Student: What is the target, and where does the binder sit on it?

Tutor: It is a cupin domain-containing protein from unclassified Lentisphaerota, possibly a single domain of the full protein. The site centers on a strand near its N-terminus, with the preceding loop, a nearby helix and neighboring strands. All structures and effects here come from computation, with none established by experiment.

Student: The target sequence is: MIKLAGTYELETRKNMKSGPGEVTLEKFFVKEDFGGGQRVRVCSKLILPPGSGIGLHAHEGEDEVYIVTKGRGKVNDNGTIAEITVGDTVLTGKGNSHAVECVGDETLEIIALVVTY

The starting design, a 92-residue minibinder, is: NEDEEFLAAVRKMVTRKARHYKKAGFDFDLDKVKIEMKLEGDIAYVSQYLKDGVTVFFEVKRVGRNILLLYEVANNDKLNKVIDKVRADEDV

The two are predicted to dock like this:
Amino acid sequence: MIKLAGTYELETRKNMKSGPGEVTLEKFFVKEDFGGGQRVRVCSKLILPPGSGIGLHAHEGEDEVYIVTKGRGKVNDNGTIAEITVGDTVLTGKGNSHAVECVGDETLEIIALVVTY
Amino acid sequence: NEDEEFLAAVRKMVTRKARHYKKAGFDFDLDKVKIEMKLEGDIAYVSQYLKDGVTVFFEVKRVGRNILLLYEVANNDKLNKVIDKVRADEDV
């Protein structure tokens, strides 16, 4: 299955997980596109403009991968705080929590993959 | 053409959402769902009739060849709770 860039479904979330501003989800694939037990719950690009973030939340029974593709962010990964930029990755699961916010004047873009156990 | 392509993508999206409402426990017949769309500029205004008196309203904006969901609200309180649950299941 091939989907062309610029042809995706987009949805915006205000105050995602009690975070600031608005986050846009660009959906590369939906859960129904996957085989097996449809264990990929999210396969999307997250678009976080300046002033936006995703609030602290836990991942139980699943793992989430962030891959930064544009801009800079500040992540709280289960209490560890770091700045992240293009090429950095974050893995959160096993009941651990994370939050992320855009830093600076450039939009933060993250590829997110959520896989259920 | 571009308008037909856009409206086809919108129909596909709202049809998938109806399957999600059903899977999440809202009681209606998927085979009886009707969709009406009106294109005004870059926005499709969608009425999705799930059953008598129960409609989900969408507003979907064309952004290049992307489609952006601007609005998804029902005229039914129980269905709006189902919509919220389905949307939360798609969050990161």
């Amino acid at each position: 299955m091939i989907k062309l860039a610029g042809t995706y479904e987009l949805e915006t979330r205000k105050n995602m997980k009690s975070g600031p501003g608005e986050v846009t989800l660009e959906k590369f694939f939906v859960k129904e596109d996957f085989g097996g037990g449809q264990r990929v719950r999210v396969c999307s690009k997250l678009i976080l403009p300046p002033g936006s973030g995703i609030g602290l939340h836990a991942h139980e029974g699943e793992d989430e991968v962030y891959i930064v593709t544009k801009g800079r962010g500040k992540v709280n990964d289960n209490g560890t705080i770091a700045e992240i930029t293009v090429g950095d990755t974050v893995l959160t699961g096993k009941g651990n929590s994370h939050a992320v916010e855009c830093v600076g004047d450039e939009t933060l873009e993250i590829i997110a993959l959520v896989v259920t156990y | 053409n571009e308008d037909e392509e856009f409206l086809a993508a919108v129909r596909k999206m709202v049809t998938r959402k109806a399957r999600h409402y059903k899977k999440a426990g809202f009681d209606f017949d998927l085979d009886k769902v009707k969709i009406e769309m009106k294109l005004e500029g870059d926005i499709a205004y969608v009425s999705q009739y799930l059953k008598d008196g129960v409609t989900v309203f969408f507003e979907v904006k064309r952004v290049g060849r992307n489609i952006l969901l601007l609005y998804e609200v029902a005229n039914n309180d129980k269905l709006n709770k189902v919509i919220d649950k389905v949307r939360a299941d798609e969050d990161v």

How do they meet?

Tutor: Binder residues 66 to 69 form a strand that pairs, backbone to backbone, with target G6, Y8 and L10. The binder's first helix faces target E9, E11 and E32, while its second helix and tail reach target R13, K27 and R41. Each variant is compared with the template, meaning the best design so far.

Student: What does L68Y do in the binder's pairing strand?

Tutor: It leaves the design about level with the template in silico. Tyrosine rests against target L10 as leucine does, so the ring finds no new partner. Elsewhere, binder R87 loses a backbone hydrogen bond to target R13. The substitution is not kept.

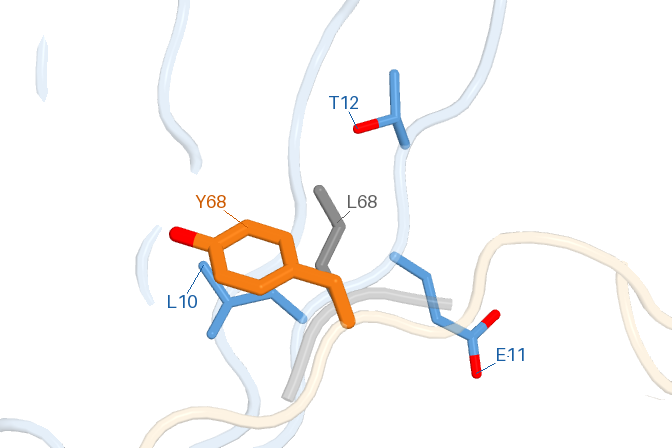
L68Y near target L10, E11 and T12, with the old side chain gray, the new one orange and target residues blue. Only one of the repeated predictions is pictured each time, with dashes for its possible hydrogen bonds; the description keeps to bonds found in a majority of the models.

Student: And N66T, on the same strand?

Tutor: That variant is far inferior by the score. Asparagine hydrogen-bonds to the backbone of target T7 and Y8, whereas threonine bonds only to G6. Binder I67 also loses its backbone pairing with target Y8, and binder R87 its bond to target R13. Threonine's shorter polar reach probably cannot replace the amide.

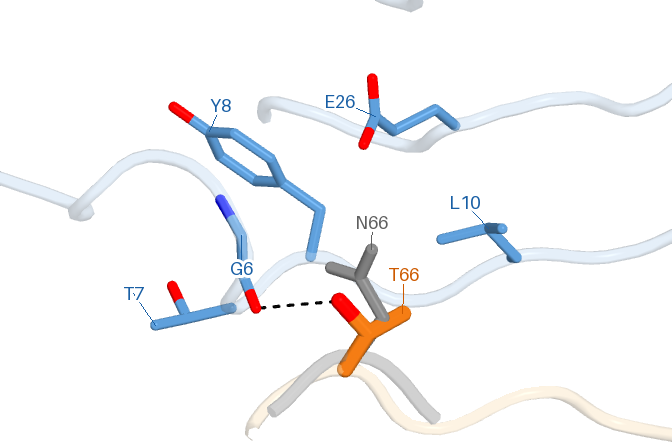
N66T beside target G6, T7, Y8 and L10.

Student: What about A9R together with L68F?

Tutor: The pair outperforms the template in silico, and both substitutions are carried forward. In the first helix, alanine has no lasting target contact, but arginine hydrogen-bonds to the backbone of target T7. Phenylalanine keeps leucine's contact with target L10, while binder R87 loses its bond to target R13. The new hydrogen bond is a plausible contributor, though neither substitution is tested alone.

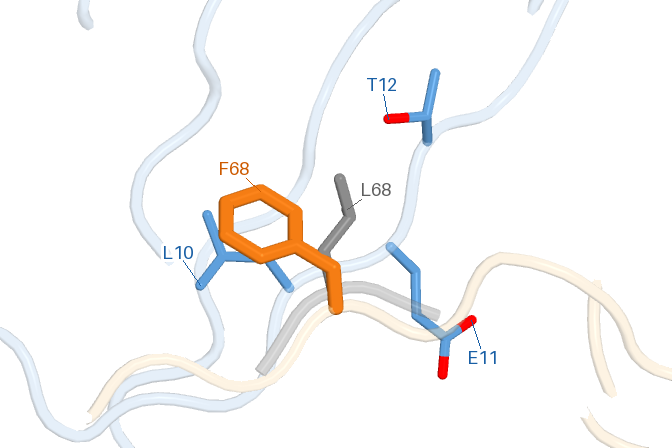
L68F beside target L10, E11 and T12.

Student: How does F68Y compare with this template?

Tutor: The two are about even by the score, so phenylalanine stays. Either ring lies against target L10, and the added hydroxyl appears to contribute nothing.

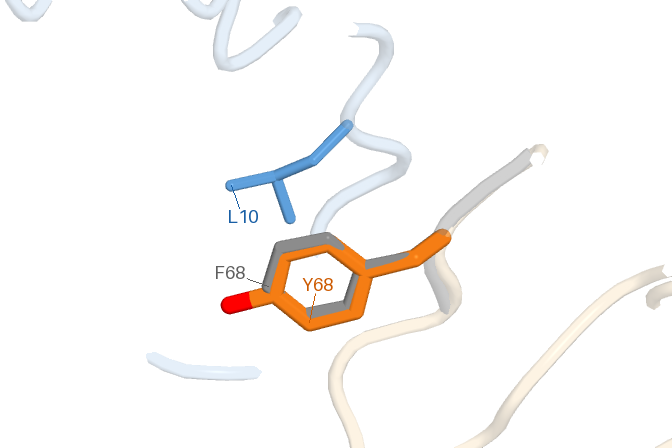
F68Y next to target L10.

Student: What happens with A88E, in the second helix?

Tutor: Predicted stability hardly changes. Alanine only grazes target K17, and glutamate makes no persistent contact, despite a charge that could suit lysine. The template keeps alanine.

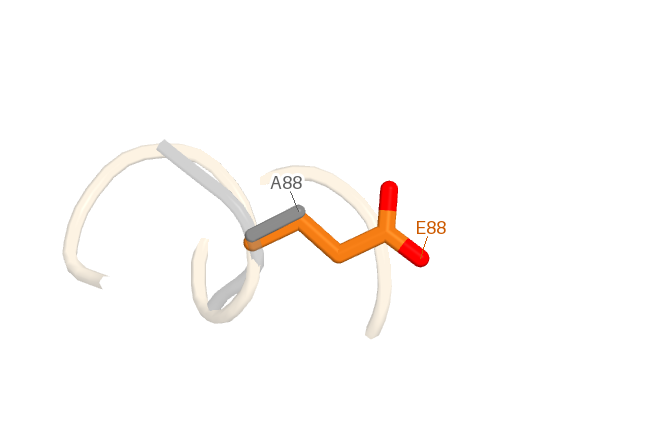
A88E, with no target residue near enough to draw.

Student: And R16K, in the first helix?

Tutor: It is predicted to destabilize the complex greatly. Lysine retains the salt bridge to target E9 but gives up arginine's packing against target V30 and E32. Binder D91 also stops packing against target R13. This suggests that charge alone is insufficient, and that arginine's longer reach and flat guanidinium group matter.

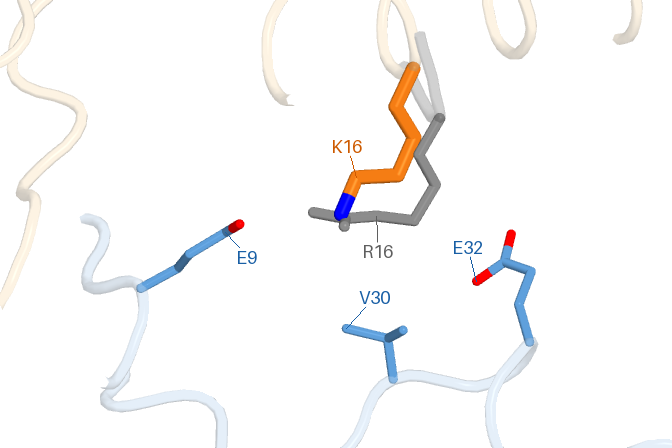
R16K among target E9, V30 and E32.

Student: What comes of combining N66K and L69F?

Tutor: This variant underperforms heavily in silico. Lysine still touches target L10 but loses asparagine's hydrogen bonds to target G6, T7 and Y8. Phenylalanine keeps the backbone bond to target L10 while its packing shifts from target E11 to E9, and the salt bridge from binder K17 makes the same switch. Losing the amide may be costly again, but the two effects cannot be separated.

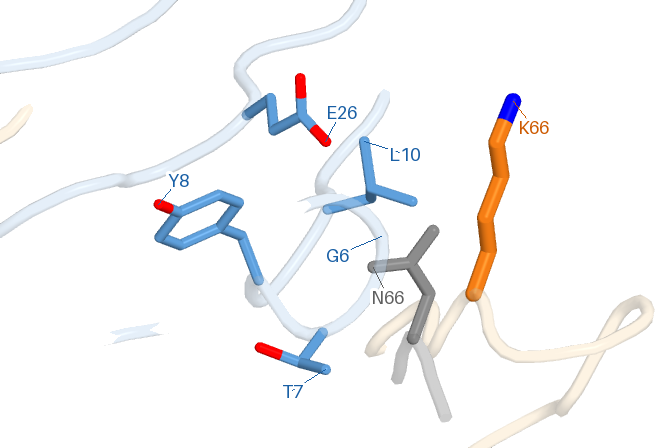
N66K near target G6, T7, Y8 and L10.

Student: How does A88S fare?

Tutor: It roughly ties with the template by the score and is not adopted. Alanine's marginal touch on target K17 gives way to no regular contact. As with glutamate, the position seems too peripheral to matter much.

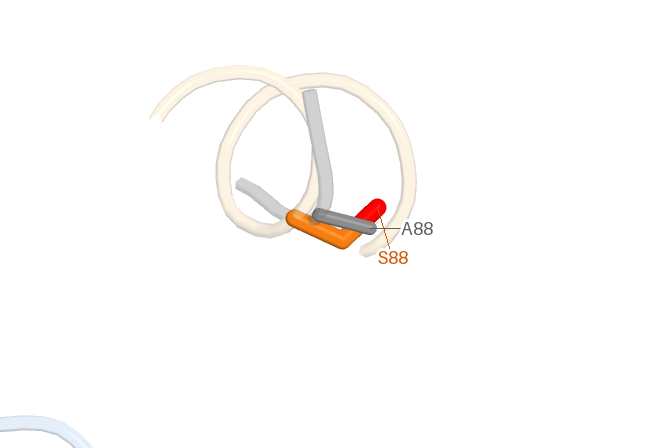
A88S, with no target residue within drawing range.

Student: What about N66T with D89N?

Tutor: The combination is inferior by the score. Threonine again trades the bonds to target T7 and Y8 for one to G6. In the second helix, binder residue 89 bonds to target R41 through its backbone, with either side chain. The drop is smaller than for N66T alone, but the template differs, so this does not establish that D89N compensates.

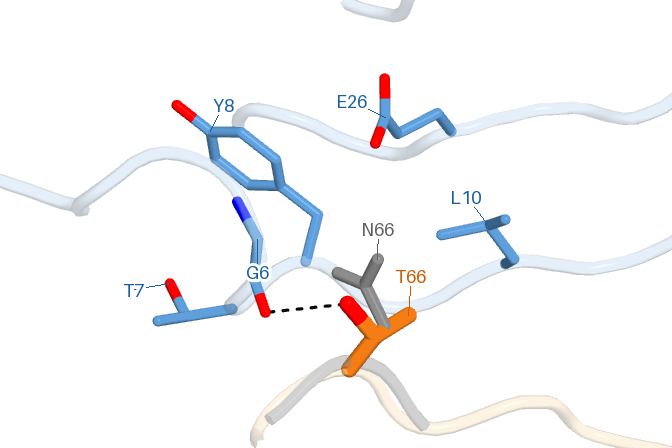
N66T alongside target G6, T7, Y8 and L10.

Student: What does H20R do in the first helix?

Tutor: It is predicted to stabilize the complex, and this variant becomes the template. Histidine's hydrogen bond to target E32 turns into a salt bridge. Arginine is reliably positive while histidine is mostly neutral, which likely makes it the better partner for glutamate. Elsewhere, binder R87 regains its bond to target R13, and binder E90 gains packing against target K27 but loses its salt bridge to target R13.

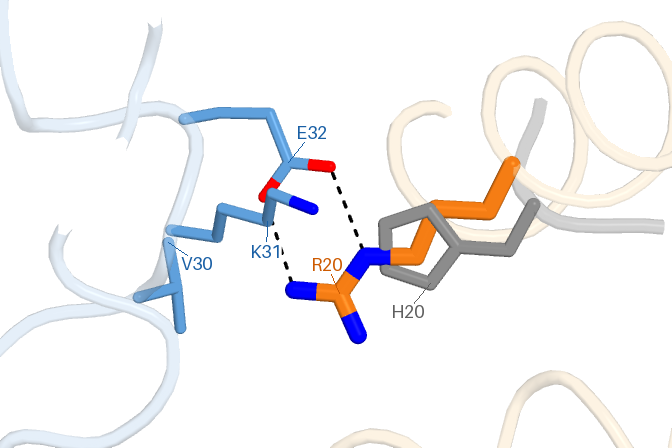
H20R facing target V30, K31 and E32.

Student: And R16M with R65E?

Tutor: In silico, that pair underperforms by a wide margin. Methionine touches target E32 but lacks arginine's salt bridge to target E9 and its contact with V30. At binder loop position 65, glutamate leans on target T7 as arginine does. The visible losses are at binder position 16, although the charge reversal at 65 may also cost something.

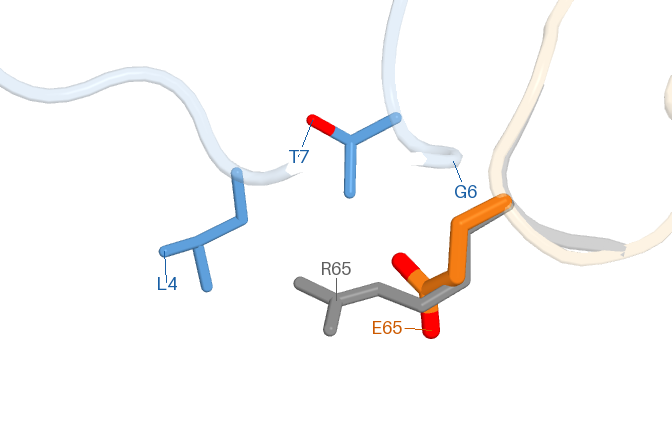
R65E near target L4, G6 and T7.

Student: What is the effect of E90D, in the second helix?

Tutor: By the score it is essentially neutral, and glutamate stays. The shorter acid preserves both packing and salt bridge with target K27, and it remains close to the like charge of target E11.

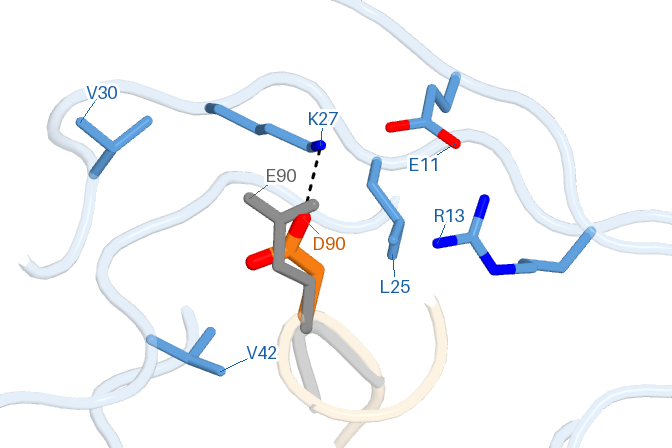
E90D among target E11, R13, L25 and K27.

Student: How about R16H with E90Y?

Tutor: The variant is far inferior by the score. The template's salt bridges from these positions to target E9 and K27 depend on charges that the substitutions largely remove. That may explain the result, but the binder cannot be placed reliably, so its new contacts are unknown.

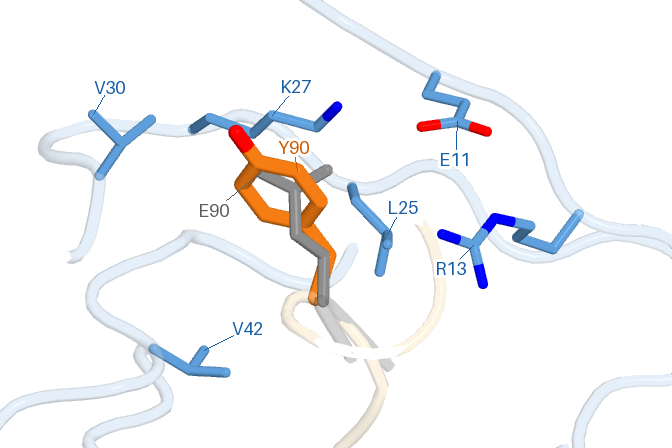
E90Y shown with target E11, R13, L25 and K27.

Student: What do L69Y and D91A do together?

Tutor: They are predicted to destabilize the complex severely. Tyrosine preserves leucine's backbone bond to target L10 and its contact with E11. In the tail, alanine keeps the backbone bond to target R41 but loses aspartate's salt bridge to target R13 and its packing against R13 and M16. Binder E90 picks up a bridge to target R13, apparently without making up the loss. Neither substitution is isolated, so the blame stays uncertain.

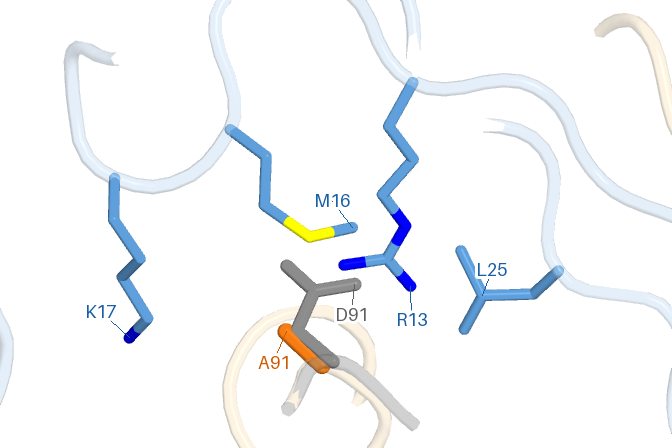
D91A near target R13, M16, K17 and L25.

Student: And I67L, in the pairing strand?

Tutor: It performs on a par with the template in silico, so isoleucine remains. Both residues pair with the backbone of target Y8 and L10 and sit against target E9, suggesting that either hydrophobic shape fits.

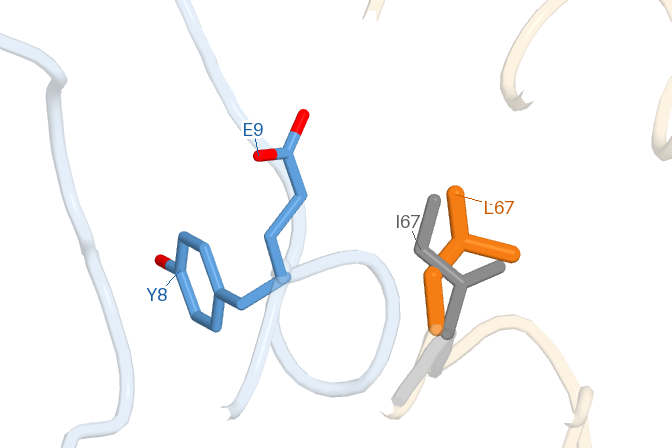
I67L beside target Y8 and E9.

Student: What happens with R20A and E90I?

Tutor: Together they underperform in silico. Alanine gives up the salt bridge to target E32. Isoleucine loses the one to target K27 and instead nestles against target E11, R13 and L25. Binder V92 gains a backbone bond to target Y66, while binder R87 and D91 each lose a contact with target R13. The new contacts seemingly fail to repay the lost charge pairs.

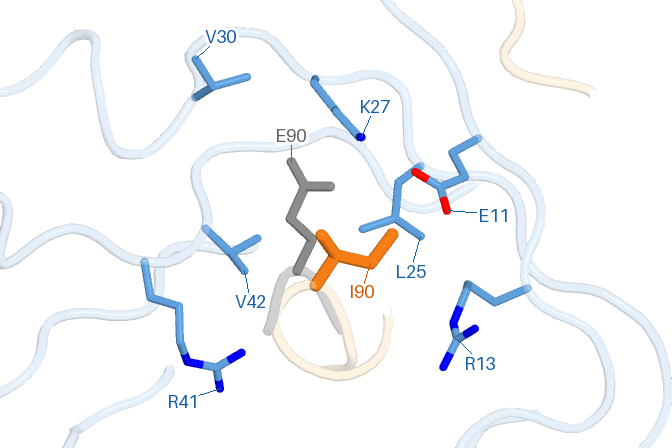
E90I among target E11, R13, L25 and K27.

Student: What does I67E do?

Tutor: A large destabilization is predicted. Isoleucine pairs with the target strand and lies against target E9, but the glutamate variant yields no trustworthy arrangement from which to read contacts. Repulsion from that target glutamate and a weaker tendency to form a strand are possible causes, consistent with uncharged leucine being tolerated.

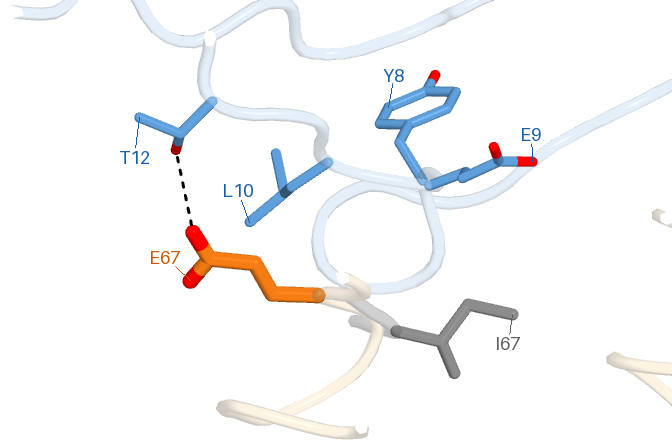
I67E shown with target Y8, E9, L10 and T12.

Student: Which design comes out best overall?

Tutor: The one carrying A9R, H20R and L68F, which is far superior to the start by the score and has a confidently predicted interface. Its sequence is: NEDEEFLARVRKMVTRKARRYKKAGFDFDLDKVKIEMKLEGDIAYVSQYLKDGVTVFFEVKRVGRNIFLLYEVANNDKLNKVIDKVRADEDV

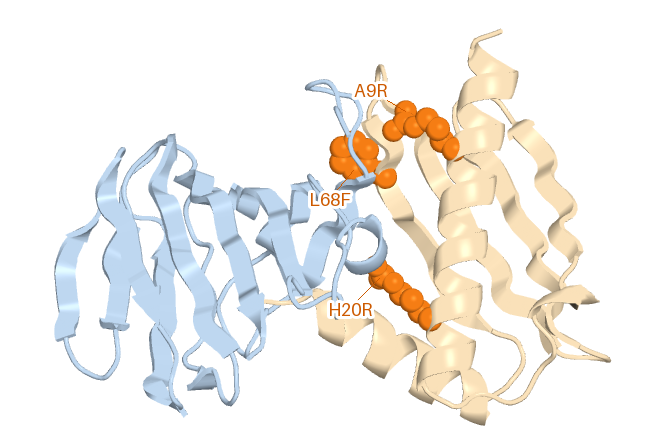
The final complex, with the target pale blue, the binder pale orange and the side chains from A9R, H20R and L68F as orange spheres.

Student: What does this target want from a binder?

Tutor: The predictions favor a strand paired along target G6 to L10. On the binder, that means asparagine at 66 to bond with the target backbone, and isoleucine or leucine at 67. Position 68 accepts leucine or an aromatic ring against target L10. In the first helix, they favor arginine at 16, for both charge and packing around target E9, V30 and E32, and at 20, opposite target E32. Arginine at binder position 9 reaches target T7, although its benefit is seen only alongside F68.

Near the binder's C-terminus, they favor acids: glutamate or aspartate at 90 for target K27, and aspartate at 91 for target R13, though the evidence against removing these comes from paired substitutions. Binder position 88 is indifferent to the residues tried. The predictions argue against replacing binder N66 or R16, even with chemically similar residues, against an acid at 67, and against trading the salt bridges for nonpolar side chains.